Researcher: A tyrosine sits on a strand of this site, beside a helix and several charged loops. The target is an Asp23/Gls24 family envelope stress response protein from Eubacteriales, and the binder is a nanobody, numbered sequentially along its chain.

Target: MDVSAQSKSGRLNISEAVIGRIAQLVVRDVEGVYSMAPSPSRMRDIVLRSQRNRSILTRMNAGVAELDIYVKIKQGYRIKTVAEEIQNYVKEAVQNMTSIAVSKVNVYVQDVCVGKE

Starting nanobody: QVQLVESGGGSVQAGGSLRLSCAASGSIDDFLSMAWFRQAPGKGREGVAVISSGTYYADAVKGRFTISQDNAKNTLYLQMNSLKPEDTAMYYCAAVYFLGDSGNLFDPDLYNYWGQGTQVTVSS

In silico complex, binder last:
Amino acid sequence: MDVSAQSKSGRLNISEAVIGRIAQLVVRDVEGVYSMAPSPSRMRDIVLRSQRNRSILTRMNAGVAELDIYVKIKQGYRIKTVAEEIQNYVKEAVQNMTSIAVSKVNVYVQDVCVGKE
Amino acid sequence: QVQLVESGGGSVQAGGSLRLSCAASGSIDDFLSMAWFRQAPGKGREGVAVISSGTYYADAVKGRFTISQDNAKNTLYLQMNSLKPEDTAMYYCAAVYFLGDSGNLFDPDLYNYWGQGTQVTVSS
Repeated sequence: MDVSAQSKSGRLNISEAVIGRIAQLVVRDVEGVYSMAPSPSRMRDIVLRSQRNRSILTRMNAGVAELDIYVKIKQGYRIKTVAEEIQNYVKEAVQNMTSIAVSKVNVYVQDVCVGKE
Repeated sequence: QVQLVESGGGSVQAGGSLRLSCAASGSIDDFLSMAWFRQAPGKGREGVAVISSGTYYADAVKGRFTISQDNAKNTLYLQMNSLKPEDTAMYYCAAVYFLGDSGNLFDPDLYNYWGQGTQVTVSS
């Protein structure tokens, strides 16, 4: 049995899960966000099986995090402004709470929605 | 909500020119990335030109095609010069709301909004 392989896999999953939860909480509080959105099915393929249709995809690259964030934006907001706020808030929160550096935060706006307060 | 409508397709002889237009209706944000894709019969959809933070072209069309945008009318253009028979395809306008560092703006899976296409046919 390769215990070190299990420990490495479990440790990586825990870190990614924590980063994802922090990011989700932060994104929901950004002014202009309507909701989270599911990632496209092709993004869920081979590498991200446990993250099928998730709204936040986390990759670790040499101890540095990269995030893809899928959202829907409220009508009446500047999409670029909301996306920049998402980038900034997520990067700040993840780095402050986990001490893990974040190199990329990619924001995909899947829809612009009406009627949510 | 963005709707895209292409126009300007048609038949021309090799060496000729066409200008494709893509009218974007609904709301357009300044950071929207827009692109032209094409699909020949029996083949996959391939990227032709992208306008985002800059302009980018597939190798097969560099120097012959020019992508441009008229911000006052929310219209995307593709000027196609020195057309060849291998340029024959259905041409699609595409758009996405994206902010980040993506390695491949020519990946059709990146784009959320698509027009219905306009046919370009180039005869010898």

Modeller: All structures and outcomes here are computed from modelled interfaces, not measured. The nanobody's CDR3 runs along that strand, pairing backbones with target V107 and V109, while CDR1 meets target R78, I79 and K80.

Researcher: What happens with F to V at position 98 and L to I at position 105, both in CDR3?

Modeller: The pair is predicted to destabilize the complex severely. Binder F98 rests on target N106 and Y108, while L105 has no steady contact. The mutant has no reliable docked arrangement, so neither mutation can be singled out.

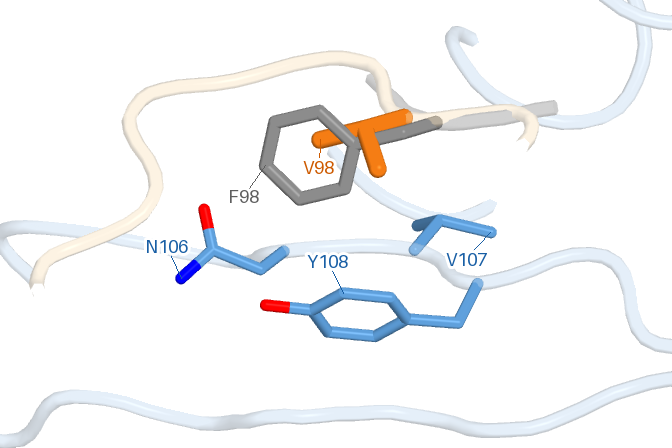
F to V at position 98 near target N106, V107 and Y108, with the old side chain gray, the new orange and the target blue. Dashes in these pictures mark polar contacts in a single prediction; the text goes by what most predictions agree on, which may be fewer bonds.

Researcher: And Y to M at position 97 with N to S at position 112?

Modeller: Binding is far less likely, by the model. In the parent, CDR3's Y97 lies against target I79 and V109, and its N112 hydrogen-bonds to target Q110. Again, the mutant cannot be placed with confidence.

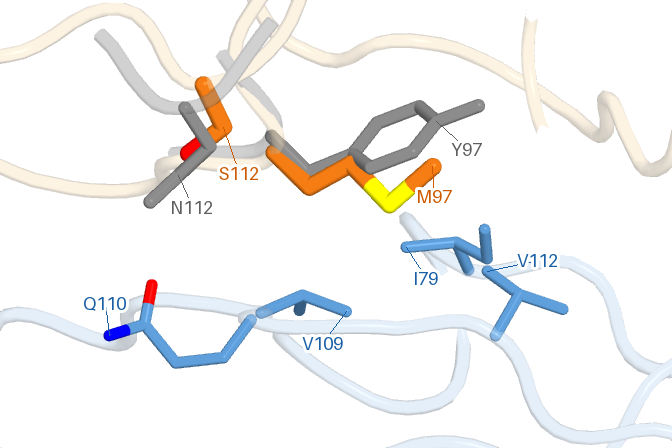
Y to M at position 97 and N to S at position 112, with target I79, V109 and Q110.

Researcher: What about D to A at position 30 with Y to W at position 97?

Modeller: That is expected to reduce affinity. Tryptophan keeps the tyrosine's contacts and reaches target D111 and V112, but alanine gives up CDR1's salt bridge to target R78. Binder N112 also loses its hydrogen bond. The extra surface apparently fails to compensate.

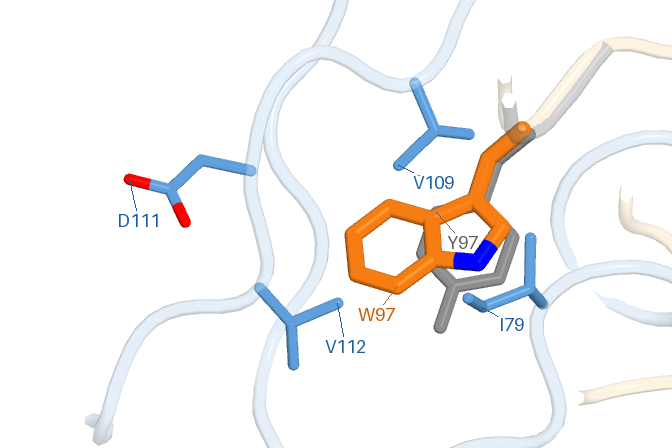
Y to W at position 97, with target I79, V109, D111 and V112.

Researcher: How does N to I at position 112 fare?

Modeller: It is predicted to stabilize the complex, and becomes the parent. Isoleucine stays against target Q110 without the hydrogen bond, and binder L99 gains a backbone hydrogen bond to target Q87. Covering the glutamine's methylene groups may be worth more than an exposed polar bond.

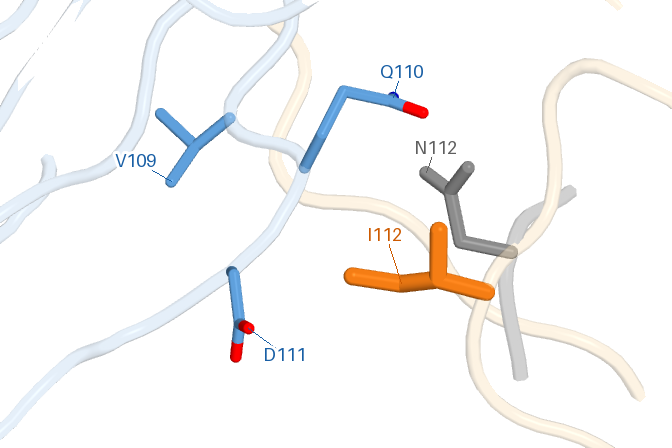
N to I at position 112, with target V109, Q110 and D111.

Researcher: L to Y at position 99?

Modeller: The model makes this less likely to bind. CDR3's leucine nestles against A83, E84 and Q87 on the target helix. Tyrosine keeps the backbone bonds but shifts to target I79, K80 and A83, hydrogen-bonding to the K80 backbone. The ring may be too large for leucine's spot.

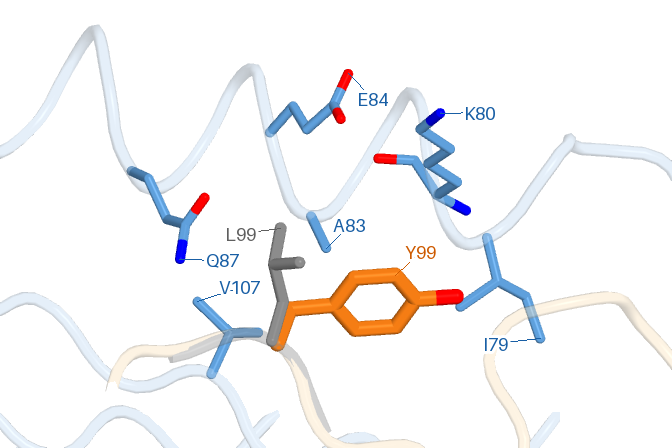
L to Y at position 99, with target I79, K80, A83, E84 and Q87.

Researcher: Y to L at position 97, alone?

Modeller: Expected affinity drops sharply. The tyrosine's hold on target I79 and V109 gives way to no dependable binding geometry, suggesting that hydrophobicity alone is insufficient here.

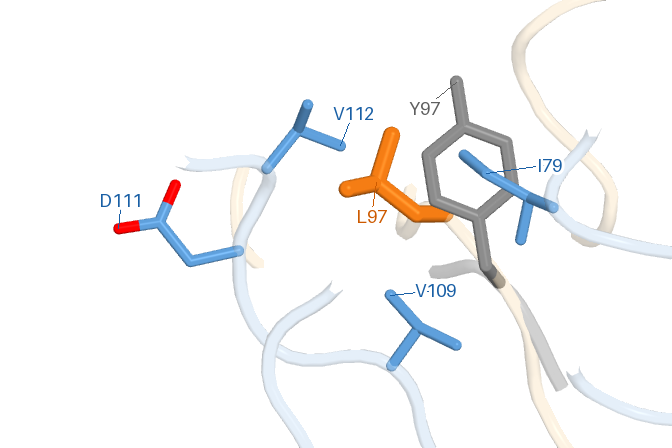
Y to L at position 97, with target I79 and V109.

Researcher: F to V at position 98, now with D to N at position 107?

Modeller: Predicted affinity is about unchanged, so the parent stays. Valine keeps target Y108 but lets go of N106, and asparagine loses CDR3's D107 salt bridge to target R42. Valine can evidently be tolerated, which casts some suspicion on the earlier mutation at binder 105, though the parent differs.

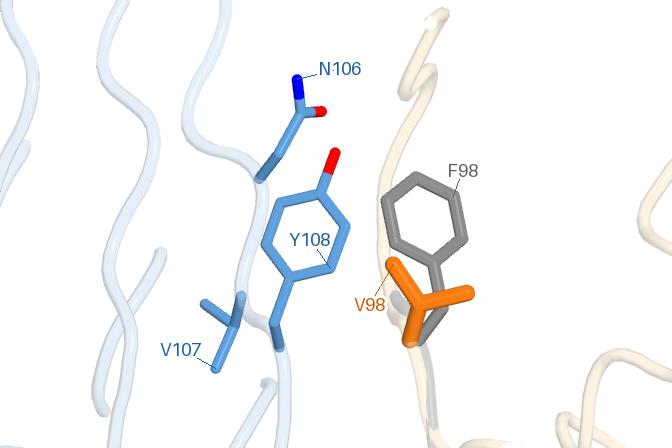
F to V at position 98, with target N106, V107 and Y108.

Researcher: F to Y at position 31 with Y to F at position 97?

Modeller: Together they are predicted to destabilize the complex greatly. CDR1's new tyrosine stays on target K80 and adds a hydrogen bond to E84, while binder F97 keeps the old contacts. Those contacts don't explain the loss.

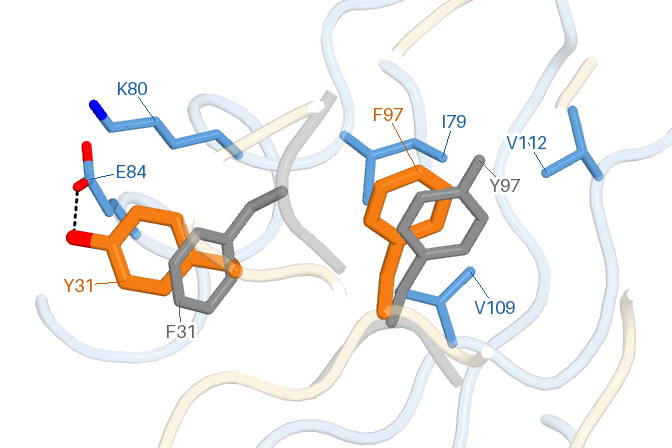
F to Y at position 31 and Y to F at position 97, with target I79, K80, E84 and V109.

Researcher: Y to K at position 56 with L to I at position 110?

Modeller: These are expected to enhance affinity, and both carry forward. Position 56, in CDR2, has no steady contact either way. At CDR3's 110, isoleucine leaves target Y70, keeps Y108 and gains a backbone hydrogen bond to Q110. Binder N104 adds one to target Y108. The branched side chain may settle the loop, though neither mutation is isolated.

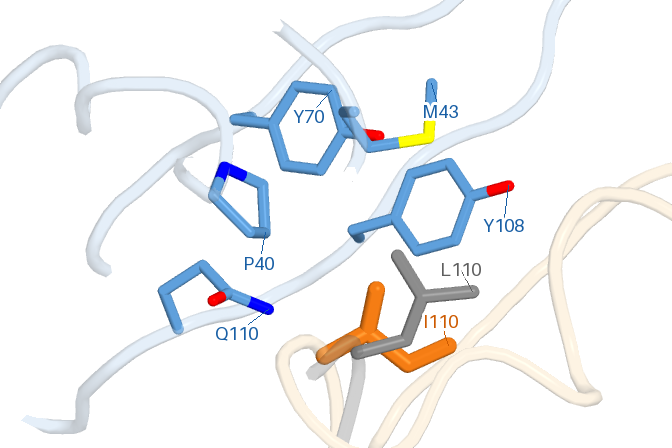
L to I at position 110, with target Y70, Y108 and Q110.

Researcher: G to I at position 103 with D to E at position 109, both in CDR3?

Modeller: Affinity is expected to fall. Glycine grazes target N106 and Y108, whereas isoleucine makes no steady contact. The longer glutamate trades aspartate's salt bridge with target R42 for a hydrogen bond to the S41 backbone. Binder N104 loses its bond too, so the loop may have shifted.

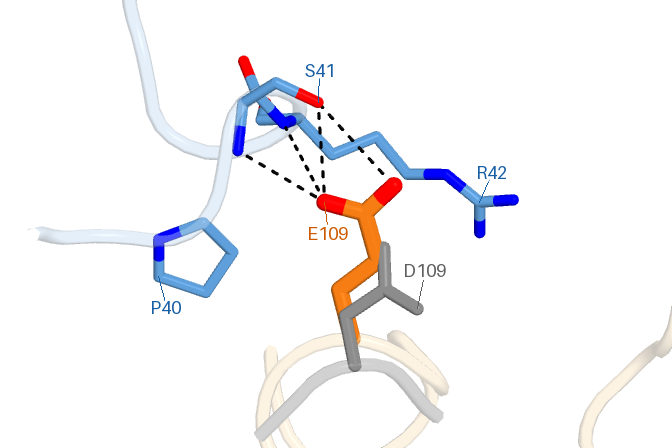
D to E at position 109, with target P40, S41 and R42.

Researcher: Y to F at position 97 with I to Y at position 110?

Modeller: By the model, that is much less likely to bind. Binder F97 preserves the contacts. Binder Y110 reaches target P40, but the backbone bonds from 110 to target Q110 and from N104 to target Y108 vanish. Both pairs containing F97 fare badly, so the hydroxyl may matter, although its removal never occurs alone.

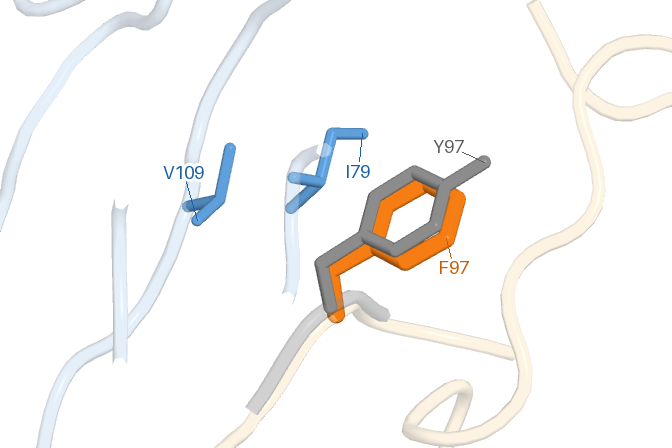
Y to F at position 97, with target I79 and V109.

Researcher: I to M at position 110 with I to F at position 112?

Modeller: A large loss of affinity is predicted. Methionine extends to target P40 and phenylalanine to target D111, yet the same backbone bonds disappear. Longer side chains here may push CDR3 away from the strand.

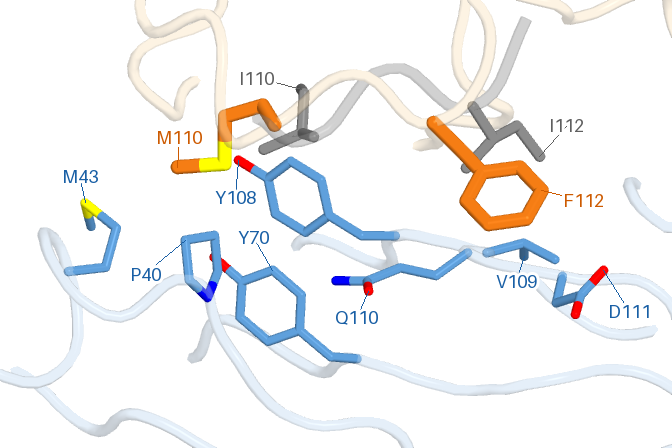
I to M at position 110 and I to F at position 112, with target P40, Y108, Q110 and D111.

Researcher: D to P at position 107 with P to F at position 108?

Modeller: The modelled complex is about as stable as the parent, which is retained. Binder P107 touches target R42 without the salt bridge, and binder F108 loses the old proline's contact with it. That salt bridge again looks dispensable.

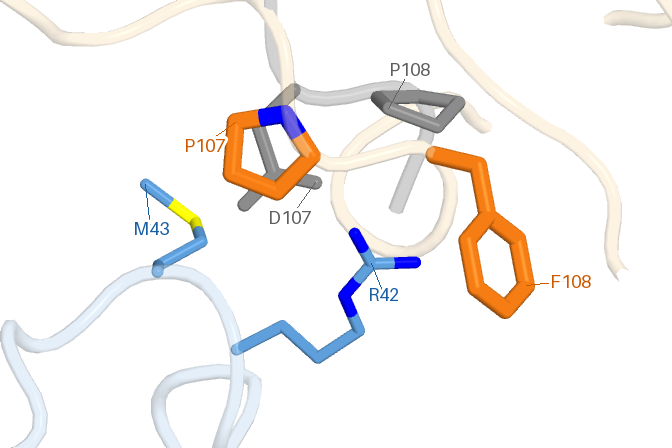
D to P at position 107 and P to F at position 108, with target R42 and M43.

Researcher: F to V at position 98 together with G to I at position 103?

Modeller: This combination is predicted to stabilize the complex, and becomes the parent. Valine again keeps only target Y108, but isoleucine now lies against both N106 and Y108, plausibly using room the phenylalanine vacates. Binder D30 regains its salt bridge to target R78, and Y97 reaches target V112. The gain comes despite losing the backbone bonds from binder L99 to target Q87 and from binder N104 to target Y108.

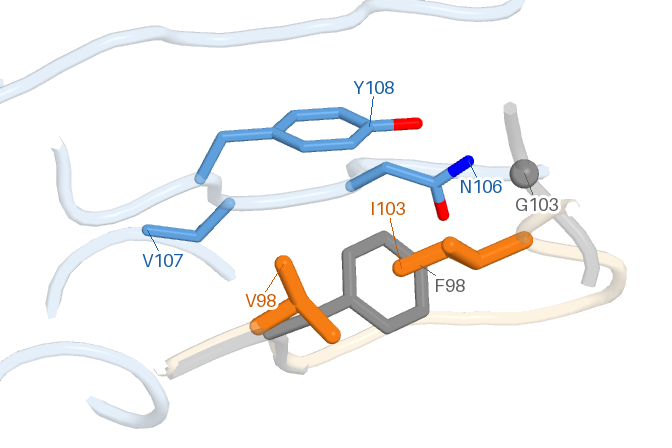
F to V at position 98 and G to I at position 103, with target N106, V107 and Y108.

Researcher: Y to V at position 97?

Modeller: That is expected to reduce affinity drastically. Valine keeps the pairing and contact with target V109 but misses I79 and V112. Binder D29 loses its hydrogen bond to the target I79 backbone, D30 its salt bridge, and I103 its contact with target Y108. The tyrosine seems to brace the wider interface.

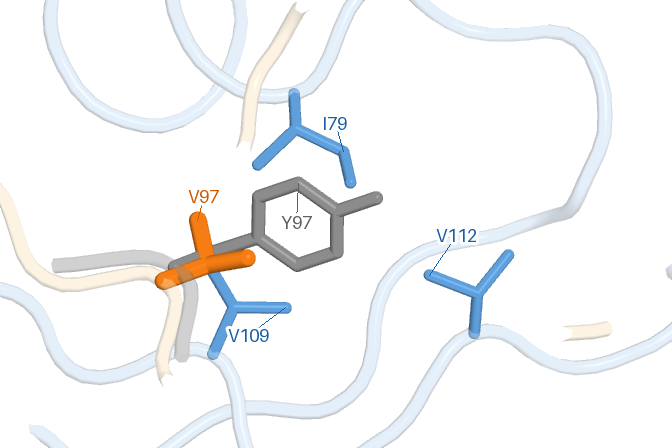
Y to V at position 97, with target I79, V109 and V112.

Researcher: Y to R at position 97 with I to N at position 112?

Modeller: Binding becomes less likely, by the model. Arginine still spans target I79 and V109 but misses V112, and asparagine hydrogen-bonds to target Q110. Binder F31 gains target A83, while D29 and D30 lose their holds. Both mutations put polar groups where greasier ones sat, and either could be responsible.

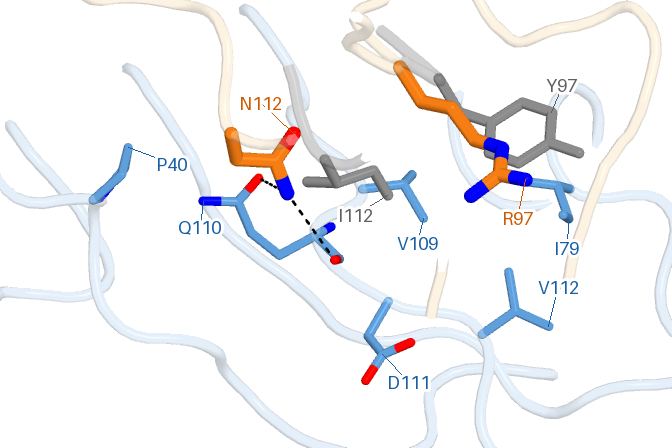
Y to R at position 97 and I to N at position 112, with target I79, V109, Q110 and V112.

Researcher: Which design comes out best overall?

Modeller: The one carrying K56, V98, I103, I110 and I112. It has a confidently modelled interface and is predicted to bind far better than the start.

Final nanobody: QVQLVESGGGSVQAGGSLRLSCAASGSIDDFLSMAWFRQAPGKGREGVAVISSGTKYADAVKGRFTISQDNAKNTLYLQMNSLKPEDTAMYYCAAVYVLGDSINLFDPDIYIYWGQGTQVTVSS

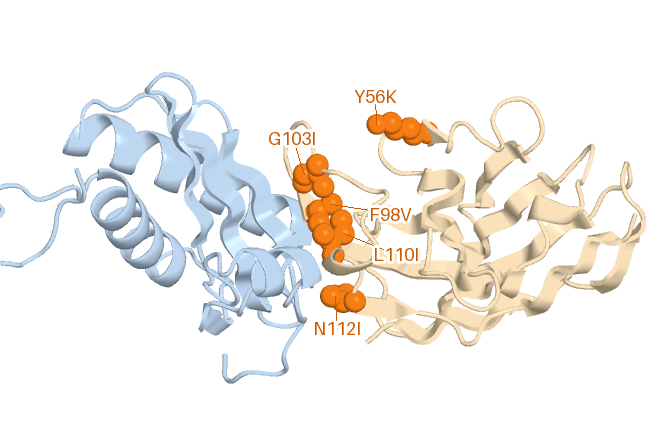
The final complex, with the target pale blue, the binder pale orange and side chains that differ from the start as orange spheres.

Researcher: What does this target want from a binder?

Modeller: The predictions favor a CDR3 paired with the backbone of target V107 and V109. They favor tyrosine at binder 97 across target I79, V109 and V112, and leucine at 99 against the helix. Compact, branched side chains suit the rest: V98 and I103 together, plus I110, around target Y108, and I112 on target Q110. Binder D30 near target R78 and D109 near target R42 look worth keeping, while the charge at binder 107 seems optional. The predictions discourage replacing binder Y97 or adding bulk at 99, 110 and 112, even when that creates new contacts.